Scientist: Which surface does this nanobody cover on its target, a thioredoxin family protein from an unclassified Nitrosopumilus?

The target is: MKIQLITSEGCVGCEKIEKMLDEFRIDYELVDVAKNPRILEKFPVFMAPALIKNDEIVFTGVPKREEFLKKLGIDSNLK

The starting binder is: QVQLVESGGSLVQPGGSLRLSCAASGRAVSTLTVGWFRQAPGKEREFVAAIGSSGGSTNYADSAKGRFTLSRDNTKNTVYLQMNSLKPDDTAVYYCAALDFYEDGGRYRVREYWGQGTQVTVSS

Structure prediction before any mutation:
Amino acid sequence: MKIQLITSEGCVGCEKIEKMLDEFRIDYELVDVAKNPRILEKFPVFMAPALIKNDEIVFTGVPKREEFLKKLGIDSNLK
Amino acid sequence: QVQLVESGGSLVQPGGSLRLSCAASGRAVSTLTVGWFRQAPGKEREFVAAIGSSGGSTNYADSAKGRFTLSRDNTKNTVYLQMNSLKPDDTAVYYCAALDFYEDGGRYRVREYWGQGTQVTVSS
């Protein structure tokens, strides 16, 4: 499972997603738009955060905990 | 400086179709990441669809998939949102937005531009 979190400078919502990824012990790559703008050629998103799973945008912004788990395909009954 | 002007919003019956236009000036639209958002009265603005600067990558919100199609016409410097099978829930002001990238003082920067919106009303 390949997870990329698109971030930008001063992104408060990005910190919230990072905390949730860490809580569920999900490995991920941070992709800073300022340092890697070509990410937006492949994944057209307008705001951080945006989460990419296996080369598909699965959400943008900060979803509620249940939606986060659902979009990532994590069974909440296992934790 | 990028300027975006939306047009094409109208009153339409459920099941109908509309094509929205986002005309850009100041930059070639082929170099921009362009998106559509909408905001219904009393609700938060929500993402609808976006098209990347590389001329083919698109991203659709779940509510738009299968009904709405983005396209770009570089000769008119315009992005279109074709909306089919319209429902009353699609009633909103639709906004065009663009991301433009530039280098300033040795730093890579991103600037957002927004249009003023076009009203779409789907009513029986």
């Amino acid at each position: 499972m390949k997870i990329q979190l698109i971030t930008s400078e001063g992104c408060v919502g990005c910190e919230k997603i990072e905390k949730m990824l860490d809580e569920f012990r999900i490995d991920y790559e941070l992709v800073d738009v300022a340092k890697n703008p070509r990410i937006l050629e492949k994944f057209p998103v307008f705001m951080a955060p945006a989460l990419i799973k296996n080369d598909e945008i699965v959400f943008t912004g900060v979803p509620k905990r249940e939606e986060f788990l659902k979009k990532l395909g994590i069974d909440s009954n296992l934790k | 400086q990028v300027q975006l002007v939306e047009s094409g919003g109208s009153l339409v019956q459920p099941g109908g179709s509309l094509r929205l236009s986002c005309a850009a000036s100041g930059r070639a639209v082929s170099t921009l990441t362009v998106g559509w958002f909408r905001q219904a009265p009393g609700k938060e603005r929500e993402f609808v669809a976006a098209i990347g600067s590389s001329g083919g990558s698109t991203n659709y919100a779940d509510s738009a998939k299968g009904r709405f199609t983005l396209s770009r016409d570089n000769t008119k410097n315009t992005v279109y949102l074709q909306m089919n099978s319209l429902k009353p829930d699609d009633t909103a002001v639709y906004y065009c937005a663009a991301l433009d990238f530039y280098e300033d003082g040795g730093r890579y920067r991103v600037r957002e531009y927004w249009g003023q919106g076009t009203q779409v009303t789907v009513s029986s």

Colleague: It covers a helix, the following loop and part of a nearby strand. Target Phe46, in that loop, meets binder Thr33, Phe37, Ala50, Ala97 and Leu99, while target Pro37, Leu40, Pro44 and Ile57 offer more nonpolar surface. Numbering is sequential along each chain, with no antibody scheme. Every structure and binding effect here is computed, not measured.

Scientist: What do Ser57Arg and Asn59Val in CDR2 do alongside Ala98Val in CDR3?

Colleague: That variant is predicted to bind worse than the start. Binder Asn59 originally rests against target Pro44 and Ile57, while the other two residues only graze the surface. The variant cannot be placed reliably, so the cause stays open.

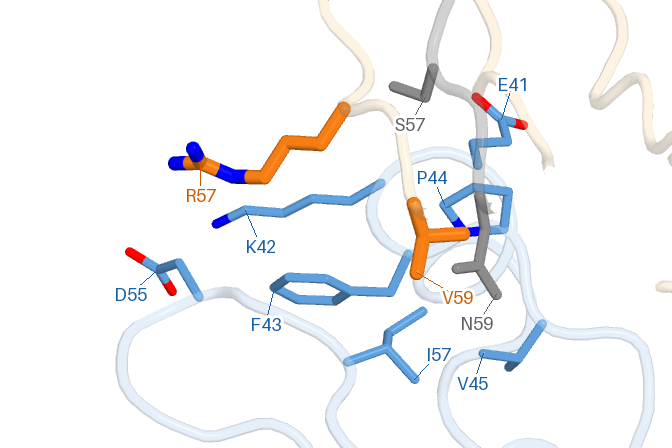
Asn59Val and Ser57Arg are shown near target Lys42, Pro44 and Ile57, with old side chains gray, new ones orange and target residues blue. Each close-up shows one of several predicted models, with close polar atoms joined by dashes; the discussion ignores those that don't recur across predictions.

Scientist: What about Ser54Arg, Ser57Met and Val110Ile?

Colleague: Predicted binding is far better, and this becomes the current lead. In CDR2, Arg54 lies against target Glu41 and makes a backbone-to-backbone hydrogen bond with it, while Met57 covers target Phe43 and Pro44. In CDR3, Ile110 reaches target Pro37 and Leu40. The old residues make little contact, so longer side chains plausibly fill empty space, though no single mutation can take the credit.

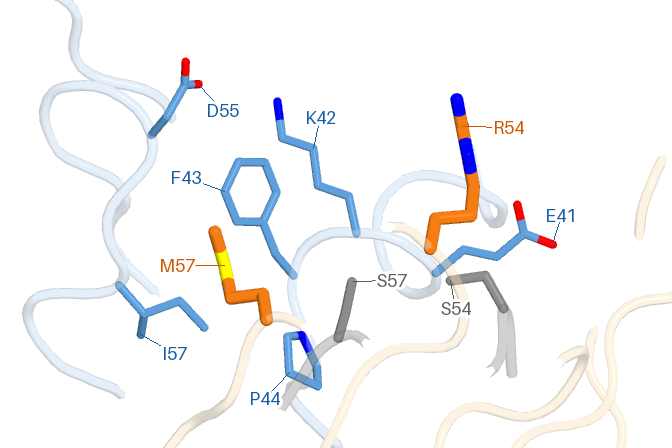
Ser57Met and Ser54Arg appear beside target Glu41, Phe43 and Pro44.

Scientist: With those carried forward, how does Thr33Leu in CDR1 fare?

Colleague: It is predicted to bind far worse. Leucine still touches target Pro44 and Phe46 but lacks threonine's hydrogen bond to the backbone of target Leu40. Binder Leu99 also loses contact with that residue, suggesting that the added bulk disturbs a tight fit.

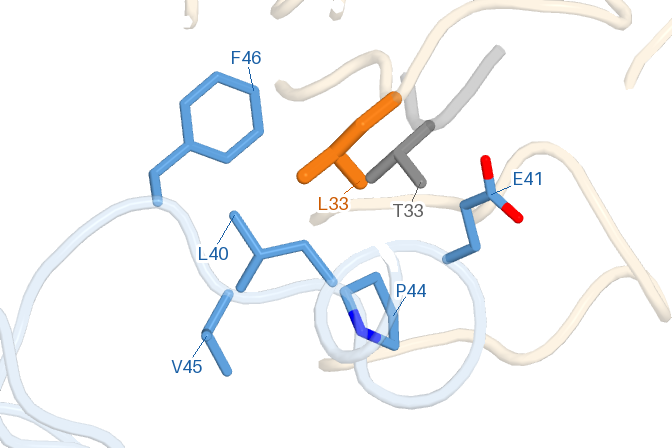
Thr33Leu is shown with target Leu40, Pro44 and Phe46.

Scientist: And Ile110Pro?

Colleague: Modelled binding is far worse. Proline gives up isoleucine's contacts with target Pro37 and Leu40, and binder Leu99, Phe101 and Tyr108 each lose some packing along that helix. Binder Arg107 gains a salt bridge to target Asp32 but approaches the like charge of target Lys35. Proline's constrained backbone may reshape CDR3.

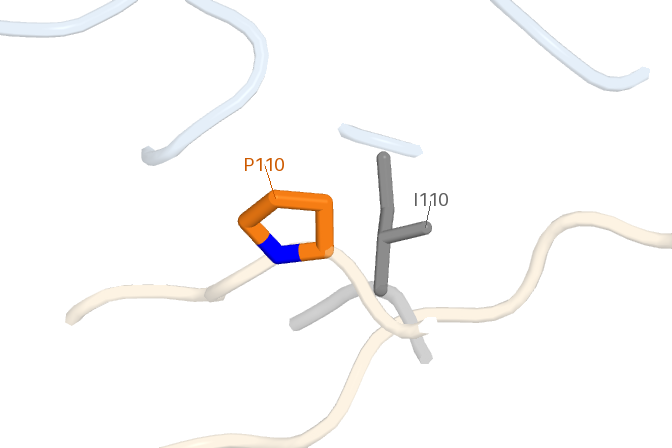
Ile110Pro is shown with the old binder laid onto the new pose.

Scientist: What happens with Asn59Glu?

Colleague: The variant is expected to bind far worse. In the current lead, Asn59 hydrogen-bonds to the backbone of target Pro44 and touches target Ile57. No dependable pose emerges with glutamate, but a charge may be costly beside those nonpolar residues.

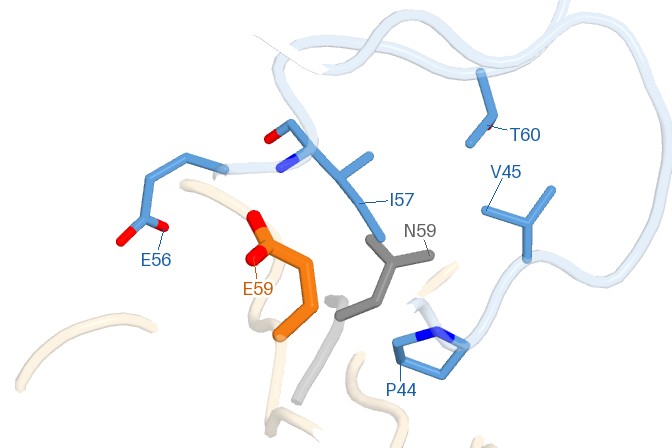
Asn59Glu appears with target Pro44, Glu56 and Ile57.

Scientist: How about Arg54Gly, Phe101Trp and Tyr108Thr together?

Colleague: They are predicted to make binding far worse. The lead's Phe101 lies across target Pro37, Leu40 and Glu41, while its Tyr108 touches target Pro37 and hydrogen-bonds to target Arg38. With Arg54 replaced too, much of the hold on the helix changes at once, and the new arrangement is uncertain.

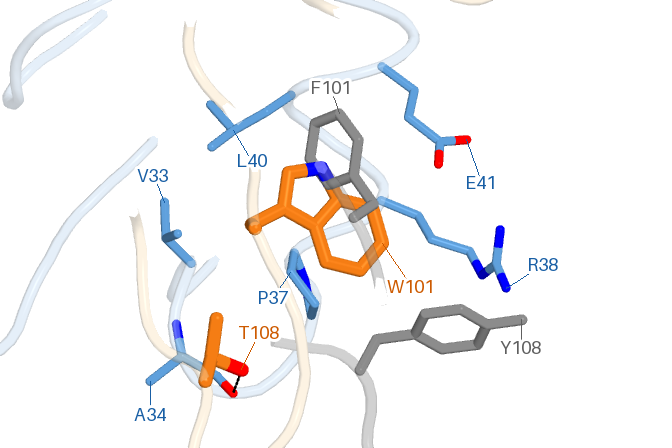
Phe101Trp and Tyr108Thr are drawn with target Pro37, Arg38, Leu40 and Glu41.

Scientist: What does Asn59Gly do?

Colleague: It is computed to bind far worse, with no trustworthy placement. Glycine has no side chain to lay against target Ile57, and its flexibility may also loosen CDR2.

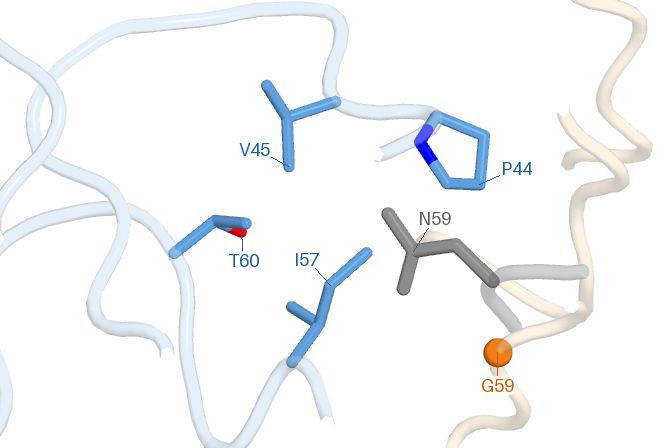
Asn59Gly is shown near target Pro44, Ile57 and Thr60.

Scientist: And Arg54Tyr with Phe101Trp and Tyr108Arg?

Colleague: The prediction is far worse binding, without a settled pose. Arginine at binder position 108 might repel target Arg38, which the tyrosine contacts, and tryptophan might crowd the helix. Neither idea can be separated from the change at position 54.

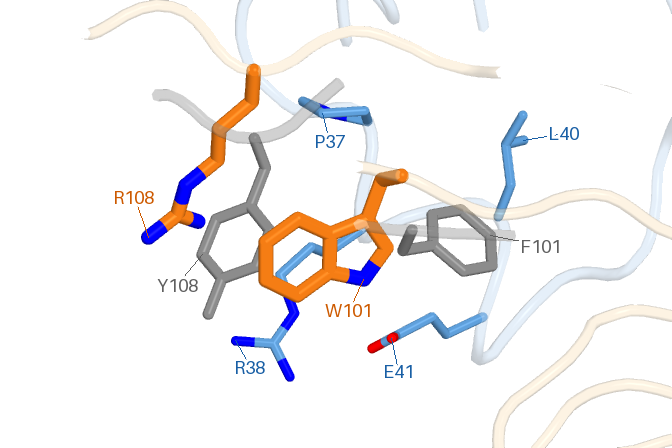
Phe101Trp and Tyr108Arg are overlaid on the earlier pose beside target Pro37, Arg38 and Glu41.

Scientist: What comes of Thr33Asp?

Colleague: Far worse predicted binding. The geometry is unresolved, but threonine sits against target Pro44 and Phe46, where a carboxylate would probably shed water with little compensation.

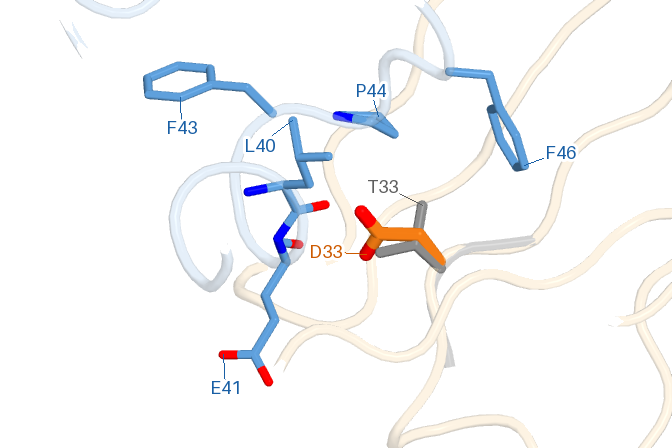
Thr33Asp is overlaid on the earlier pose near target Leu40, Pro44 and Phe46.

Scientist: Within CDR2, what about Gly52Met, Met57Ile and Thr58Ile?

Colleague: This variant is predicted to bind far worse and has no reliable pose. Binder Gly52 and Thr58 only brush the target, whereas Met57 covers target Phe43 and Pro44. Methionine may not fit where glycine sits, or branched isoleucine may cover that patch poorly.

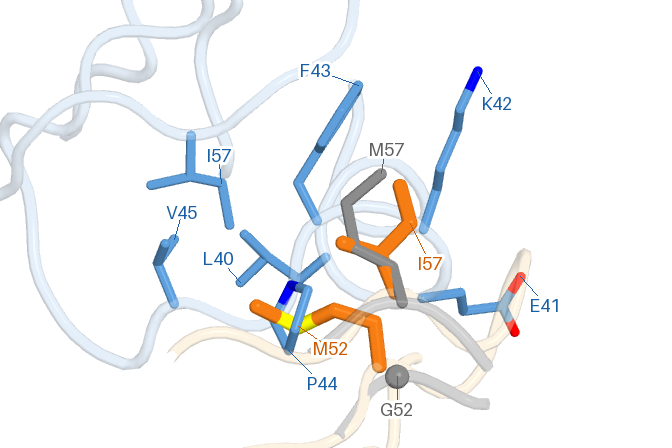
Met57Ile and Gly52Met are overlaid on the earlier pose beside target Glu41, Phe43 and Pro44.

Scientist: How do Val34Phe, Ala97Leu and Glu112Val fare?

Colleague: Binding is expected to be far worse. The lead's Ala97 sits against target Phe46, which its Val34 and Glu112 scarcely reach. Larger residues at 34 and 97 could take up the ring's space, although the modelled complex is too uncertain to show that.

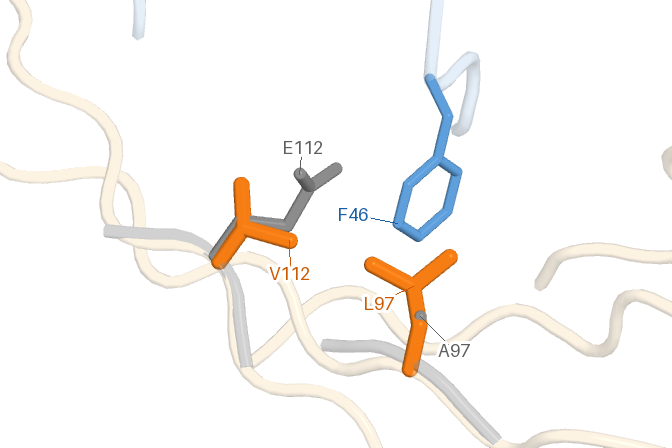
Ala97Leu and Glu112Val are overlaid on the earlier pose around target Phe46.

Scientist: What about Thr33Val, Met57Tyr and Tyr108Ile?

Colleague: That combination is predicted to bind better and becomes the current lead. Binder Val33 loses threonine's hydrogen bond but, at similar size, keeps target Pro44 and Phe46 and touches target Glu41. Binder Tyr57 lies against target Lys42, Phe43 and Asp55, with a backbone-to-backbone hydrogen bond to Lys42. Binder Ile108 retains packing with target Pro37 and Arg38 without tyrosine's hydrogen bond, and binder Ser53 gains one to target Glu41. The gain belongs to the set, but neither lost hydrogen bond appears essential.

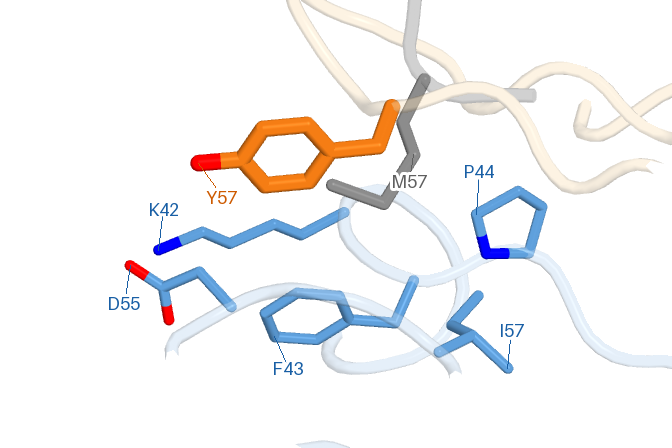
Met57Tyr appears with target Lys42, Phe43 and Asp55.

Scientist: On that lead, what do Gly52Asp, Asn59Arg and Ala97Glu do?

Colleague: Computed binding is far worse, and no clear pose results. The original residues lie by target Pro44, Ile57 and Phe46, so each mutation brings a charge toward nonpolar surface. Any of them could be responsible.

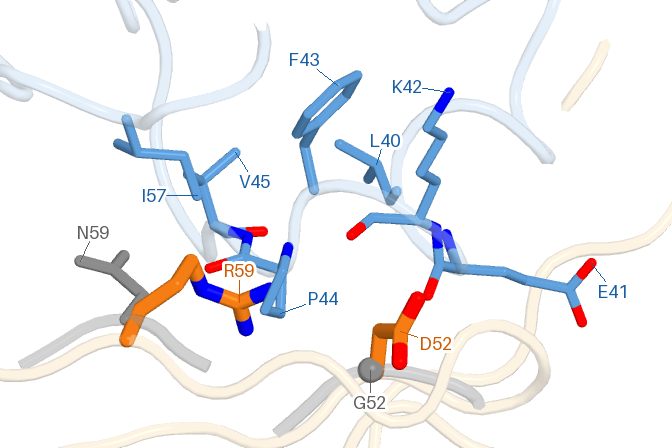
Asn59Arg and Gly52Asp are overlaid on the earlier pose near target Glu41, Pro44 and Ile57.

Scientist: And Val33Asp, Leu99Glu and Ile110Val?

Colleague: The variant is predicted to bind far worse, in a different pose. Binder position 33 leaves target Glu41, Pro44 and Phe46 for Met47, and position 110 moves from target Pro37 to Pro44. Binder Glu99 loses target Leu40, touching Val45 and Phe46 and hydrogen-bonding to the latter's backbone. The new charges may make the original fit unfavorable.

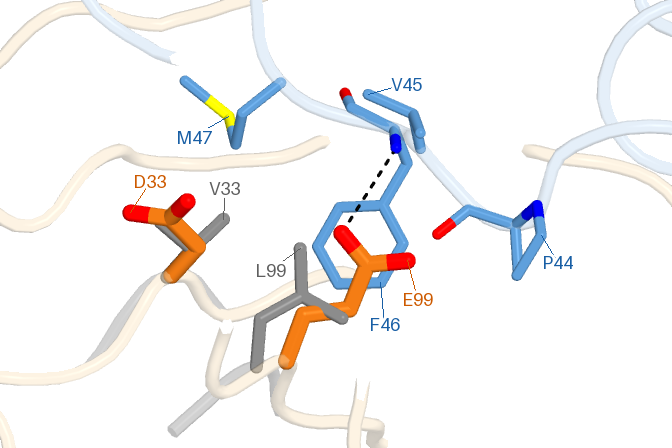
Leu99Glu and Val33Asp are shown with target Val45, Phe46 and Met47, the old binder laid onto the new pose.

Scientist: What does Leu99Glu do alone?

Colleague: It is enough to make predicted binding far worse. Leucine bridges target Leu40 and Phe46, linking helix and loop. Glutamate yields no dependable structure and presumably suits that greasy spot poorly.

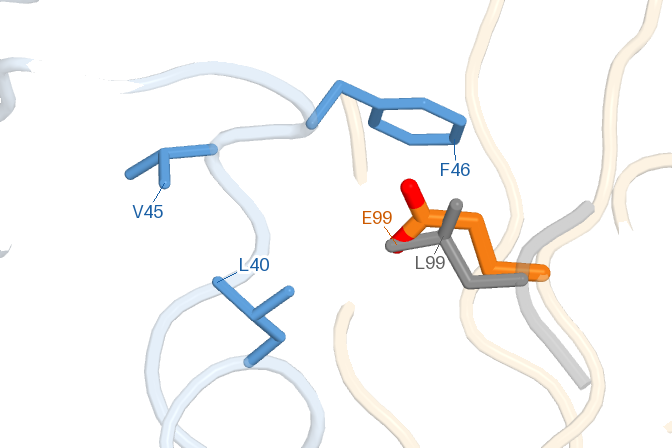
Leu99Glu is drawn with target Leu40, Val45 and Phe46.

Scientist: How does Asn59Phe fare?

Colleague: It is predicted to bind better and joins the current lead. The hydrogen bond to the backbone of target Pro44 goes, but the ring keeps contact with target Ile57 and extends to Thr60. Broader packing on the strand seems to outweigh the lost bond.

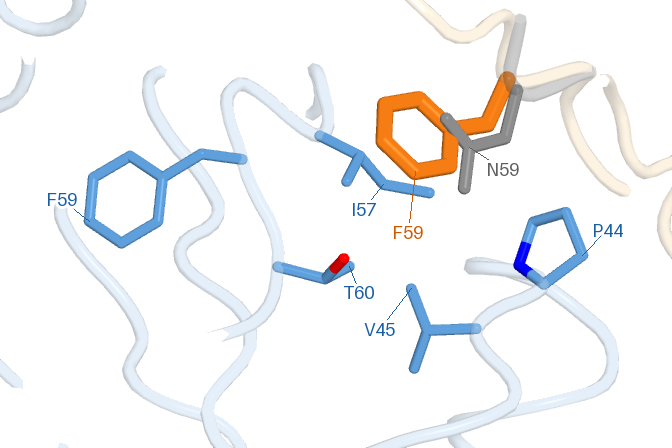
Asn59Phe appears with target Pro44, Ile57 and Thr60.

Scientist: What about Phe59Asn, Ile108Tyr and Ile110Val?

Colleague: Restoring these starting residues makes modelled binding far worse. Binder Asn59 regains its hydrogen bond but loses target Thr60. Binder Tyr108 touches only target Arg38, and Val110 hardly reaches target Pro37. Undoing Asn59Phe probably costs something, and thinner coverage of Pro37 may add to it.

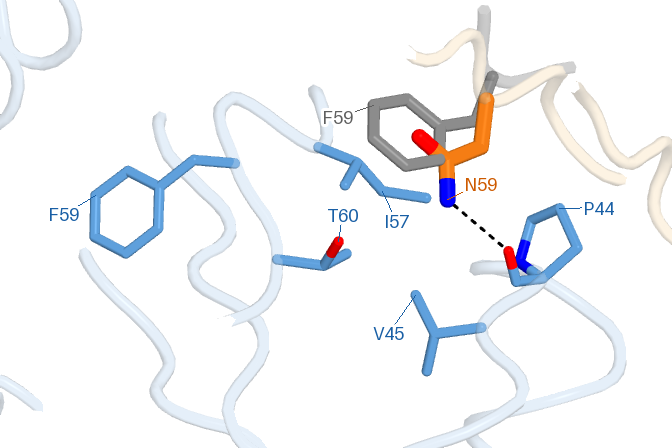
Phe59Asn is shown near target Pro44, Ile57 and Thr60.

Scientist: And Ala98Gly, Phe101Trp and Ile108Lys in CDR3?

Colleague: Far worse binding is predicted, with the placement uncertain. The lead's Phe101 and Ile108 both contact target Pro37 and Arg38, while its Ala98 just grazes target Phe46. Lysine could repel Arg38, tryptophan could crowd the helix, and glycine could loosen the loop.

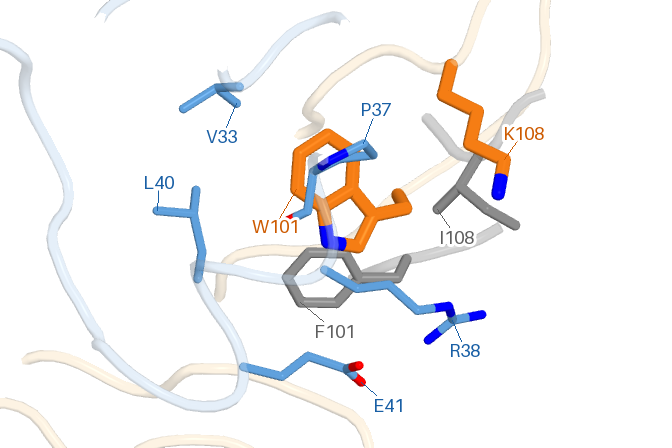
Phe101Trp and Ile108Lys are overlaid on the earlier pose beside target Pro37, Arg38 and Leu40.

Scientist: Which design is best overall?

Colleague: The one carrying Thr33Val, Ser54Arg, Ser57Tyr, Asn59Phe, Tyr108Ile and Val110Ile. It is predicted to bind far better than the start, with a confidently modelled interface.

Its sequence is: QVQLVESGGSLVQPGGSLRLSCAASGRAVSTLVVGWFRQAPGKEREFVAAIGSRGGYTFYADSAKGRFTLSRDNTKNTVYLQMNSLKPDDTAVYYCAALDFYEDGGRIRIREYWGQGTQVTVSS

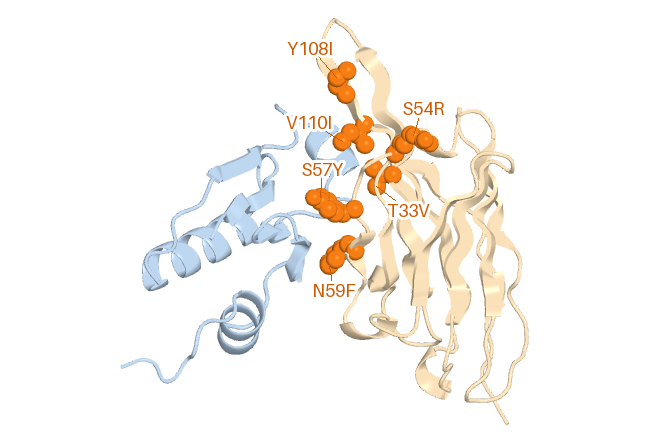
The whole complex shows the target in pale blue and the binder in pale orange, with side chains that differ from the start as orange spheres.

Scientist: So what does this target want from a binder?

Colleague: The predictions favor a snug nonpolar pocket for target Phe46, built from binder Val33, Phe37, Ala50, Ala97 and Leu99. Along the target helix, they favor hydrophobic Phe101, Ile108 and Ile110 converging on target Pro37. In CDR2 they favor aromatics, with Tyr57 against target Lys42 and Phe43, and binder Phe59 against target Ile57 and Thr60. Hydrogen bonds from binder Ser53 to target Glu41 and a salt bridge from binder Asp62 to target Lys71 add polar contacts. Of the retained mutations, only Asn59Phe shows its benefit in isolation.

The predictions disfavor negative charge at binder positions 33, 59 and 99, leucine's bulk at 33, glycine at 59 and proline at 110. Tryptophan at 101, positive charge at 108 and larger residues at 52 or 97 also look unfavorable, though that evidence comes only from combined mutations.